Fitting a nanobody to an Imm45 domain

A surface that mixes greasy side chains with charges of both signs poses a double problem. A binder must cover the nonpolar patches, yet any charge it takes away from water needs a new partner. Our example is an Immunity protein 45 domain-containing protein from Comamonadaceae, where the site is built largely of loops, with strands and a short helix alongside. All structures and outcomes here are computational predictions, and none has been measured in an experiment.

The target sequence is: MSTKEPAIGGVKASWSPLSSWPSTLIYRGTVFRCLKAVWPYENVVDFMVVVDHESPCGFAFIVTTGYKAGHILVKLPVDARAPNAQALSTDWIIANWAYWIYPECPVECVRVIENYPSEVQIEDAALSAPRGLQMK

The starting nanobody is: EVQLVESGGGLVQAGGSLRLSCAASGSTFSSFMVRWYRQAPGKQRELVASIFDDGSTFYVDSVKGRFTISRDNAENTLYLQMNSLKPEDTAVYYCWDPASWSGGPIYWGQGTQVTVSS

Computed backbone of the complex, before any changes:
């Protein structure tokens, strides 16, 4: 019997280890959750893949969590780009995590999701406006 | 544009010390994080230490307790104090700002040679 869960808004809706990420490609908007951080006040930090026309591969990582959110973490070299794709190579990212990206968090402590899920934002009580509120 | 130039390498006996410098020109360091790397003959470059804009630091296990990364904002300079040097610390040492727009492929300077004799 099939136990396949139905897709909701995409192929992956949960965090997976980077070391066993099932796709050979990592797309813009993908988030890397580092279960170790170096700076104070935070035990976990996230980096998001963004388009960056100044990077040789066309992509960079930005910090998306905590008081350092908005910083560019790293601009990636041409070799990070998957051949003939608008995406990064998963194998390259794993192999070069320690050299290029964030050795401060070991690659085995990194979790990945294709994008932030909308339900996480909706489940935040601060974002659940009462029905009938007039907004323009 | 920030340009980084390494200096302070040399030949030293095992157990000795060296202080490496990395001068930034043009303005202050522009990123929230800068790093020291090293490359031994026949090996890939590897991270040695990082310092963040809030002064927090990271060291690889092989240098913890022996090396200290620091920065001097008044002199616009990054330092690596290396104590208790071992022959396996022999390498060319480089500084780098990974968030730089001019970092692709990495704009490595000439580096500074550190040689530790037994």
């Amino acid at each position: 019997m099939s136990t396949k869960e139905p897709a909701i808004g995409g192929v992956k809706a949960s965090w997976s280890p980077l070391s066993s990420w099932p796709s050979t490609l990592i797309y813009r908007g993908t988030v890397f959750r580092c279960l170790k951080a170096v700076w104070p006040y935070e035990n976990v930090v996230d980096f998001m893949v963004v388009v960056d026309h100044e990077s040789p591969c066309g992509f960079a990582f930005i910090v998306t969590t905590g008081y350092k959110a908005g910083h560019i973490l790293v601009k990636l070299p041409v070799d990070a780009r998957a051949p003939n794709a608008q995406a990064l190579s998963t194998d390259w990212i794993i192999a070069n995590w320690a050299y290029w990206i964030y050795p401060e968090c070991p690659v085995e402590c990194v979790r990945v999701i294709e994008n932030y899920p909308s339900e996480v934002q909706i489940e935040d009580a601060a974002l659940s406006a009462p029905r009938g509120l007039q907004m323009k | 544009e920030v340009q980084l130039v390494e200096s302070g390498g040399g030949l030293v006996q095992a157990g000795g010390s060296l202080r490496l410098s990395c001068a930034a020109s043009g303005s202050t360091f522009s990123s929230f994080m800068v790093r020291w790397y090293r490359q031994a003959p026949g090996k890939q470059r590897e991270l040695v230490a990082s310092i963040f804009d809030d002064g927090s630091t990271f060291y690889v296990d092989s240098v913890k307790g022996r090396f200290t990364i620091s920065r001097d904002n008044a002199e616009n300079t990054l330092y690596l104090q290396m104590n208790s040097l071992k022959p396996e610390d022999t390498a060319v040492y480089y500084c780098w700002d990974p968030a730089s727009w001019s970092g692709g492929p990495i704009y490595w300077g000439q580096g500074t040679q550190v040689t530790v004799s037994s």

Numbering runs sequentially along each chain and follows no antibody scheme. In the starting model, the binder's F32 in CDR1 lies among target W39, V63, K68, H71 and L73. Binder R35 and S50 engage target E104, while D53 and D54 in CDR2 pair with target K68. In CDR3, W96 meets target W100 and P98 meets target V74. The framework joins in, with Y37 and R45 at target Y99.

Mutations are always in the binder. Each mutant is compared with the template, the best design so far, which at first is the starting nanobody.

The mutant F32Y/P98E/G104R ranks far lower, and the model cannot place it reliably on the target. In the template, F32 occupies a largely nonpolar patch, and P98 touches target V74 while its backbone hydrogen-bonds to that of target K75. A hydroxyl or a carboxylate could be costly to bury in these places. G104, in CDR3, has no stable contact to lose, though arginine could restrict the loop. The three effects cannot be separated.

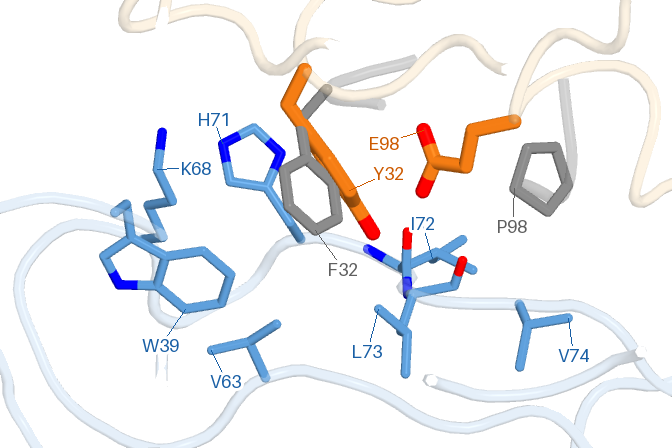
F32Y and P98E laid onto the template's pose near target W39, H71, L73 and V74, with old side chains in gray, new ones in orange and target residues in blue. Dashes in these pictures mark polar contacts in a single prediction; the text follows the consensus of the predictions, so the two can differ.

With S56W, in CDR2, predicted affinity is higher. Serine only grazes target V38, W39 and P40, whereas tryptophan rests against V38 and P40. Its broad ring probably covers nonpolar surface that serine is too small to reach. The neighbors adjust: binder F52 trades target V38 for P40, M33 reaches target Y102, and L47 reaches target E104. The gain comes even though binder D54 loses its bonds to target Y67 and K68. This mutant becomes the template.

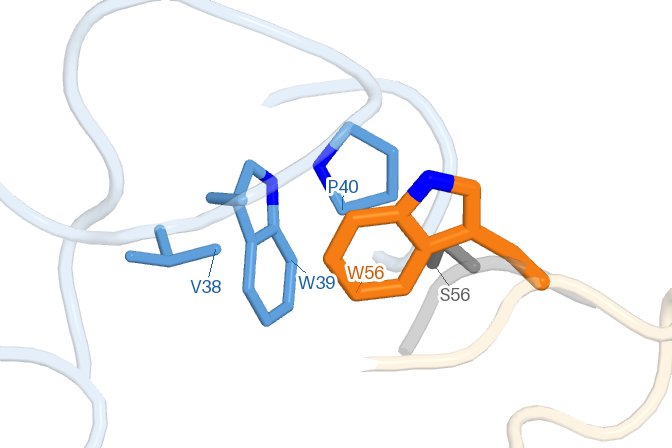
S56W beside target V38, W39 and P40.

W56P/A99P/W101F ranks lower. Proline at 56 keeps target P40 but gives up V38, and binder F52 and D54 lose hold of target Y41. In CDR3, the proline at 99 leaves target I72 for K75, with which it forms a backbone hydrogen bond, while the smaller ring at 101 loses target P56. Removing the useful tryptophan at 56 is a plausible cause, although it is not the only change.

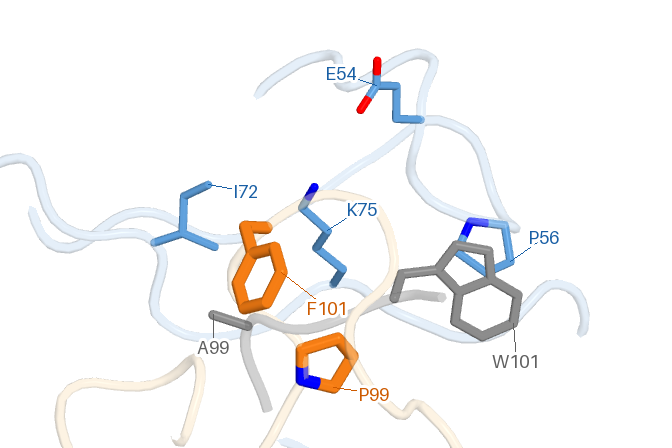
A99P and W101F with target E54, P56, I72 and K75.

For R35V/F52V/D53Y, predicted affinity is much lower, and no dependable complex emerges. The template uses R35 for a salt bridge to target E104 and D53 for one to target K68, and F52 lies against target W39, P40 and Y41. The replacements remove both charges and shrink an aromatic contact. Any of these losses might be serious.

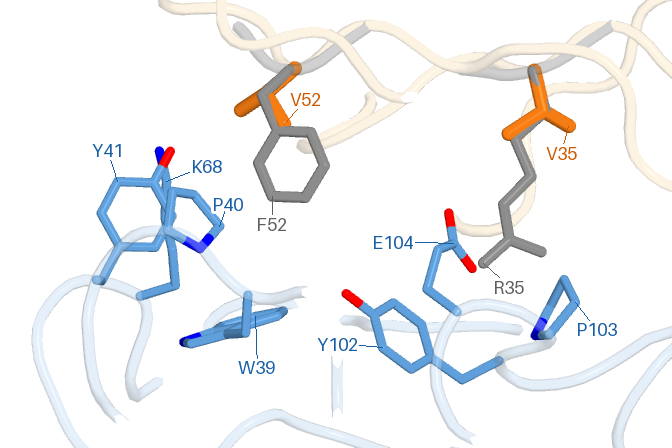
R35V and F52V laid onto the template's pose near target W39, P40, Y41, P103 and E104.

D53S on its own ranks lower. Aspartate forms a salt bridge with target K68, but the shorter, neutral serine finds no lasting partner. Farther away, binder W96 loses target V74 and I106 loses target P77. Since only one residue changes, we can assign the loss to position 53, and the missing charge pair is the likeliest reason.

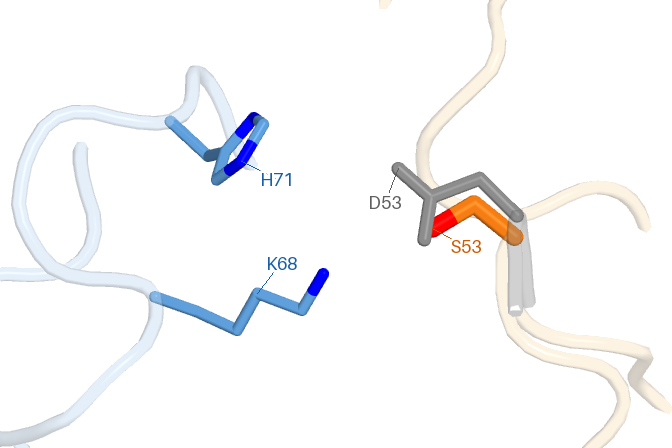
D53S near target K68 and H71.

The combination F52Y/A99I/I106W leaves predicted affinity about the same. Tyrosine at 52 retains target W39 and Y41, loses P40, and adds a hydrogen bond to target Y102. Isoleucine at 99 extends from target I72 to K75 as well. However, tryptophan at 106 fails to keep the contacts that isoleucine makes with target P77 and W100. Gains and losses may cancel, so a new hydrogen bond need not mean a better design. The template stays.

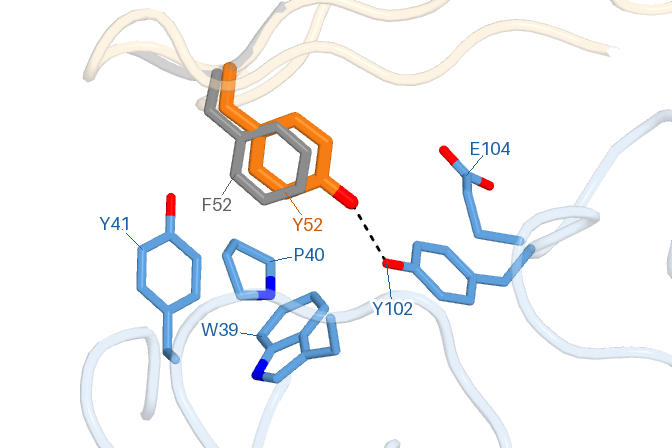
F52Y among target W39, P40, Y41, Y102 and E104.

W101F alone ranks level with the template. Tryptophan leans on target P56, while phenylalanine merely brushes target E54, P56 and K75, and binder I106 slips off target P77 and W100. These contacts seem to contribute little. The result also suggests that the earlier W56P/A99P/W101F mutant owes its drop mainly to one or both prolines. W101 is retained.

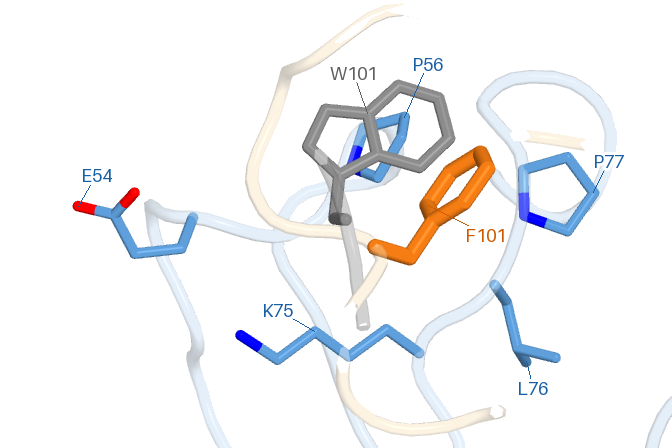
W101F near target E54, P56, K75 and P77.

M33I/P98D/P105G ranks higher. Isoleucine at 33, in CDR1, preserves methionine's contact with target Y102. Aspartate at 98 still touches target V74, though the backbone hydrogen bond to target K75 disappears, and neither residue at 105 holds on to the target. These local contacts do not explain the improvement.

Replacing two CDR3 prolines may let the loop, and with it the nanobody, settle differently. Binder D53 gains a hydrogen bond to target H71, Y37 reaches target P103 and F52 reaches target K68. Meanwhile F32 leaves target W39, and F52 leaves target P40 and Y41. No single mutation can take the credit, and all three join W56 in the new template.

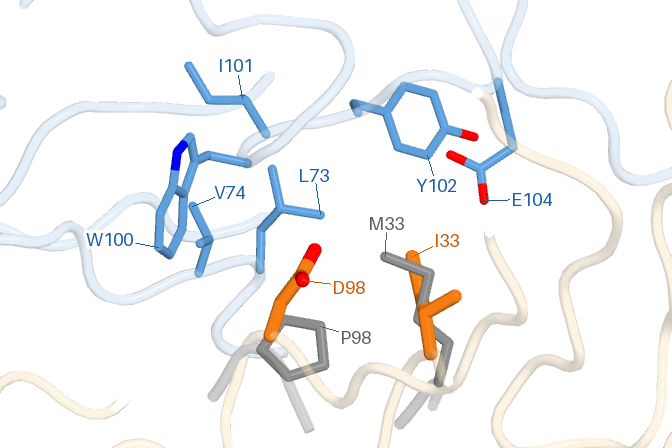
M33I and P98D with target L73, V74, W100 and Y102.

Predicted affinity is far lower for R35G/S50Y/Y107R, whose position on the target is left uncertain. In the template, R35 and S50 both bond to target E104. Glycine removes the salt bridge, and tyrosine probably crowds the space where serine's small hydroxyl fits. At the end of CDR3, arginine also replaces a ring that lies against target P77 and W100. Disturbing both of these partners of E104 is a reasonable suspect, but it is not isolated.

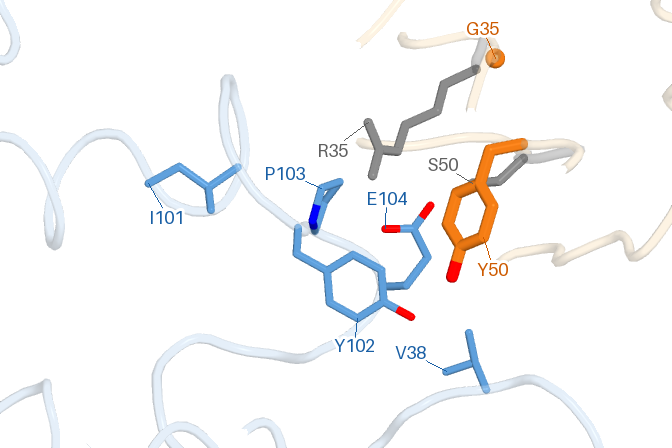
R35G and S50Y laid onto the template's pose near target V38, Y102, P103 and E104.

On the current template, W101F again leaves the ranking essentially unchanged. Here tryptophan touches target P56, K75, P77 and W100, and phenylalanine maintains none of those contacts. A residue can thus look well connected and still add little predicted affinity. The template keeps its tryptophan.

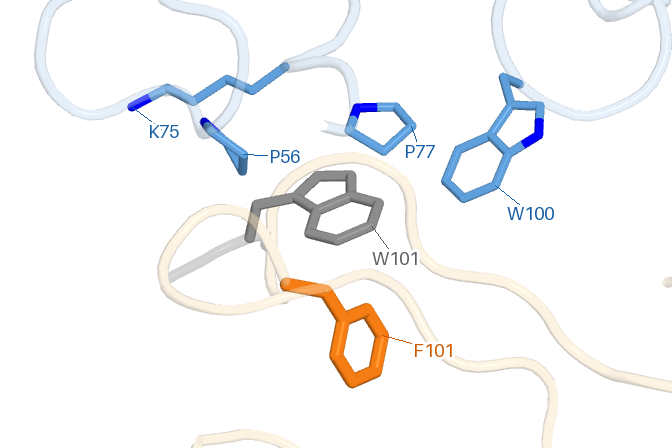
W101F with target P56, K75, P77 and W100.

S31T/F58R/W96F ranks much lower. In CDR1, residue 31 is peripheral as either serine or threonine, and phenylalanine at 96 still meets target W100. In CDR2, F58 lies across target V38 and E104, but arginine keeps only V38. Despite its charge, it forms no salt bridge with the nearby glutamate. The nanobody also moves on the target, breaking the contacts of binder Y37 with target P103, F52 with K68, and D53's hydrogen bond with H71. The large rings at 58 and 96 may help set its orientation.

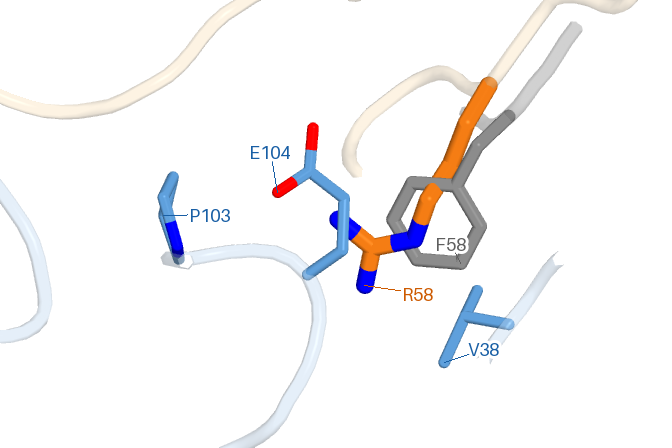
F58R near target V38, P103 and E104.

S31R/F58R/W96I also ranks far lower, this time without a trustworthy binding geometry. It gives up the F58 ring at target V38 and E104, removes the aromatic partner of target W100, and puts a positive charge where S31 skims target H71, not far from target K68. F58R is common to this mutant and the previous one, but both also alter W96, so neither position can be blamed alone.

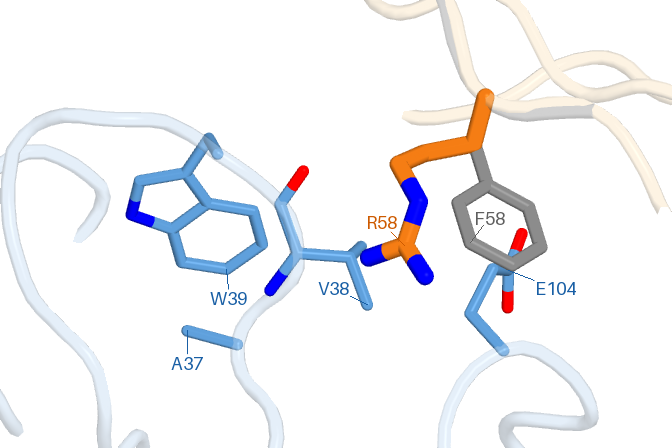
F58R laid onto the template's pose near target A37, V38, W39 and E104.

With the single mutation D53I, predicted affinity is much lower. Aspartate in this template pairs with target K68 and also hydrogen-bonds to target H71. Isoleucine can do neither and makes only glancing contact with H71, while binder F52 loses K68 too. Together with D53S, this suggests that the position needs the carboxylate: neither a small polar group nor a hydrophobic one substitutes for it.

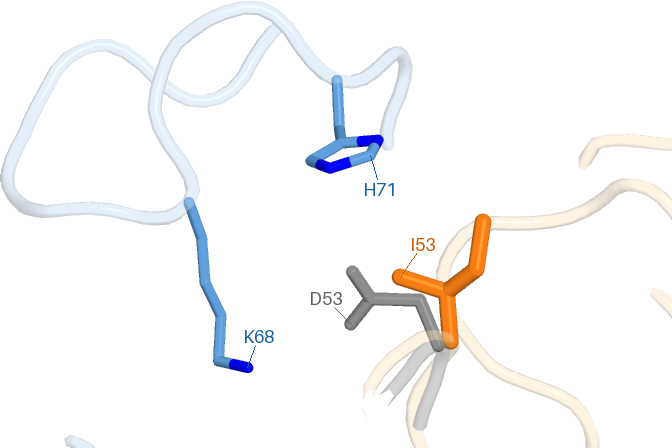
D53I beside target K68 and H71.

The mutant S50N/W96I/W101Q ranks far below the template. Asparagine at 50 preserves the hydrogen bond to target E104. Isoleucine at 96, however, loses target W100, and glutamine at 101 only skirts the surface that tryptophan covers. Framework residues Y37 and Q44 lose their hydrogen bonds to target Y99, and added contacts around target V38, W39 and P40 do not compensate. Because the contacts at 101 seem dispensable in W101F, W96I is the stronger suspect, although it is never tested alone.

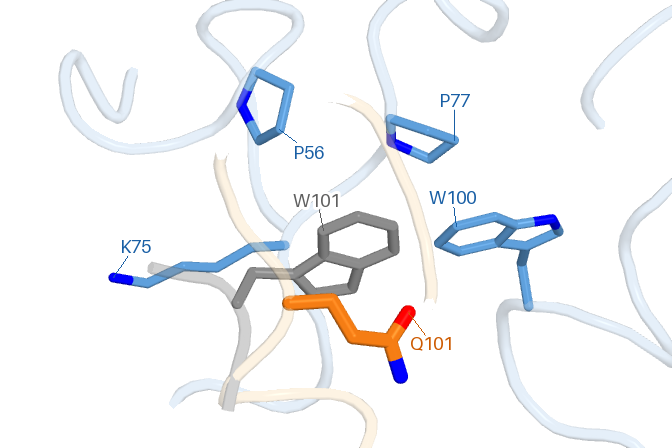
W101Q near target P56, K75, P77 and W100.

For R35K/D98E/G104S, predicted affinity is lower. Lysine keeps the salt bridge to target E104 but lacks arginine's contact with target P103. Glutamate at 98 still touches target V74, and serine at 104 loses glycine's faint contact with target P56. Binder I33 also lets go of target Y102, while F32 regains target W39. Arginine's flat guanidinium group may supply shape as well as charge, but the CDR3 changes could also be responsible.

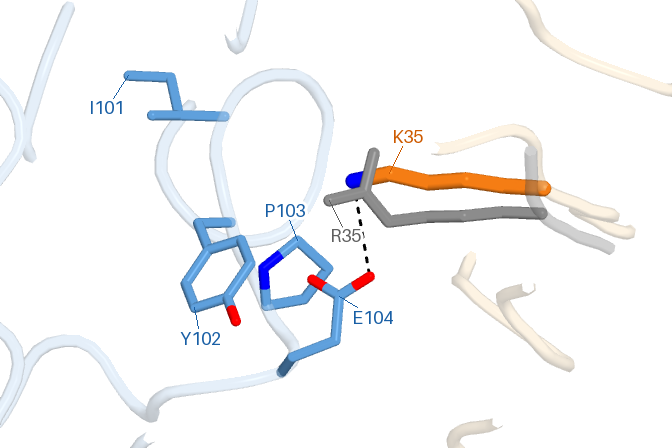
R35K with target I101, Y102, P103 and E104.

The best design overall is therefore M33I/S56W/P98D/P105G. It ranks far higher than the starting nanobody, and its interface is modeled with confidence.

Its sequence is: EVQLVESGGGLVQAGGSLRLSCAASGSTFSSFIVRWYRQAPGKQRELVASIFDDGWTFYVDSVKGRFTISRDNAENTLYLQMNSLKPEDTAVYYCWDDASWSGGGIYWGQGTQVTVSS

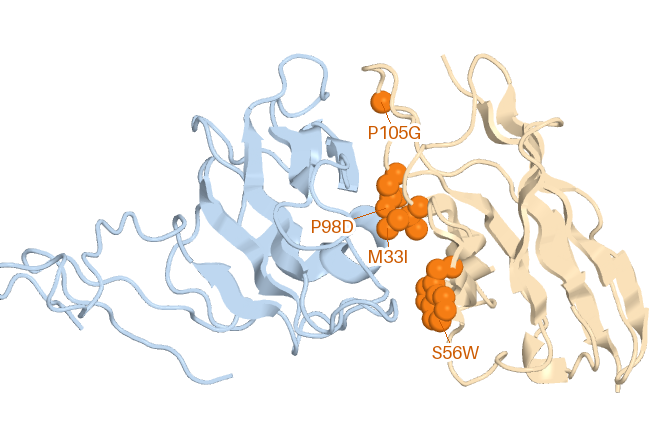
The final complex, with the target in pale blue, the binder in pale orange and the side chains that differ from the start as orange spheres.

What does this target want from a binder? The predictions most clearly favor aspartate at binder position 53, facing target K68 and H71, and a large aromatic ring at 56, over the target's V38 to P40 loop. On the weaker evidence of combined mutations, they favor arginine at 35 and a small hydrogen-bond donor at 50 for target E104. They also favor aromatic rings at 32 by target V63 and L73, at 52 by target W39, at 58 by target V38, and at 96 against target W100. Framework Y37 and Q44 complete the interface with hydrogen bonds to target Y99.

I33, D98 and G105 are favored as a set, while position 101 accepts tryptophan or phenylalanine. The changes to avoid, by these predictions, are removing the charges that answer target K68 and E104, and exchanging the aromatic rings at 52, 56, 58 and 96 for smaller or charged side chains.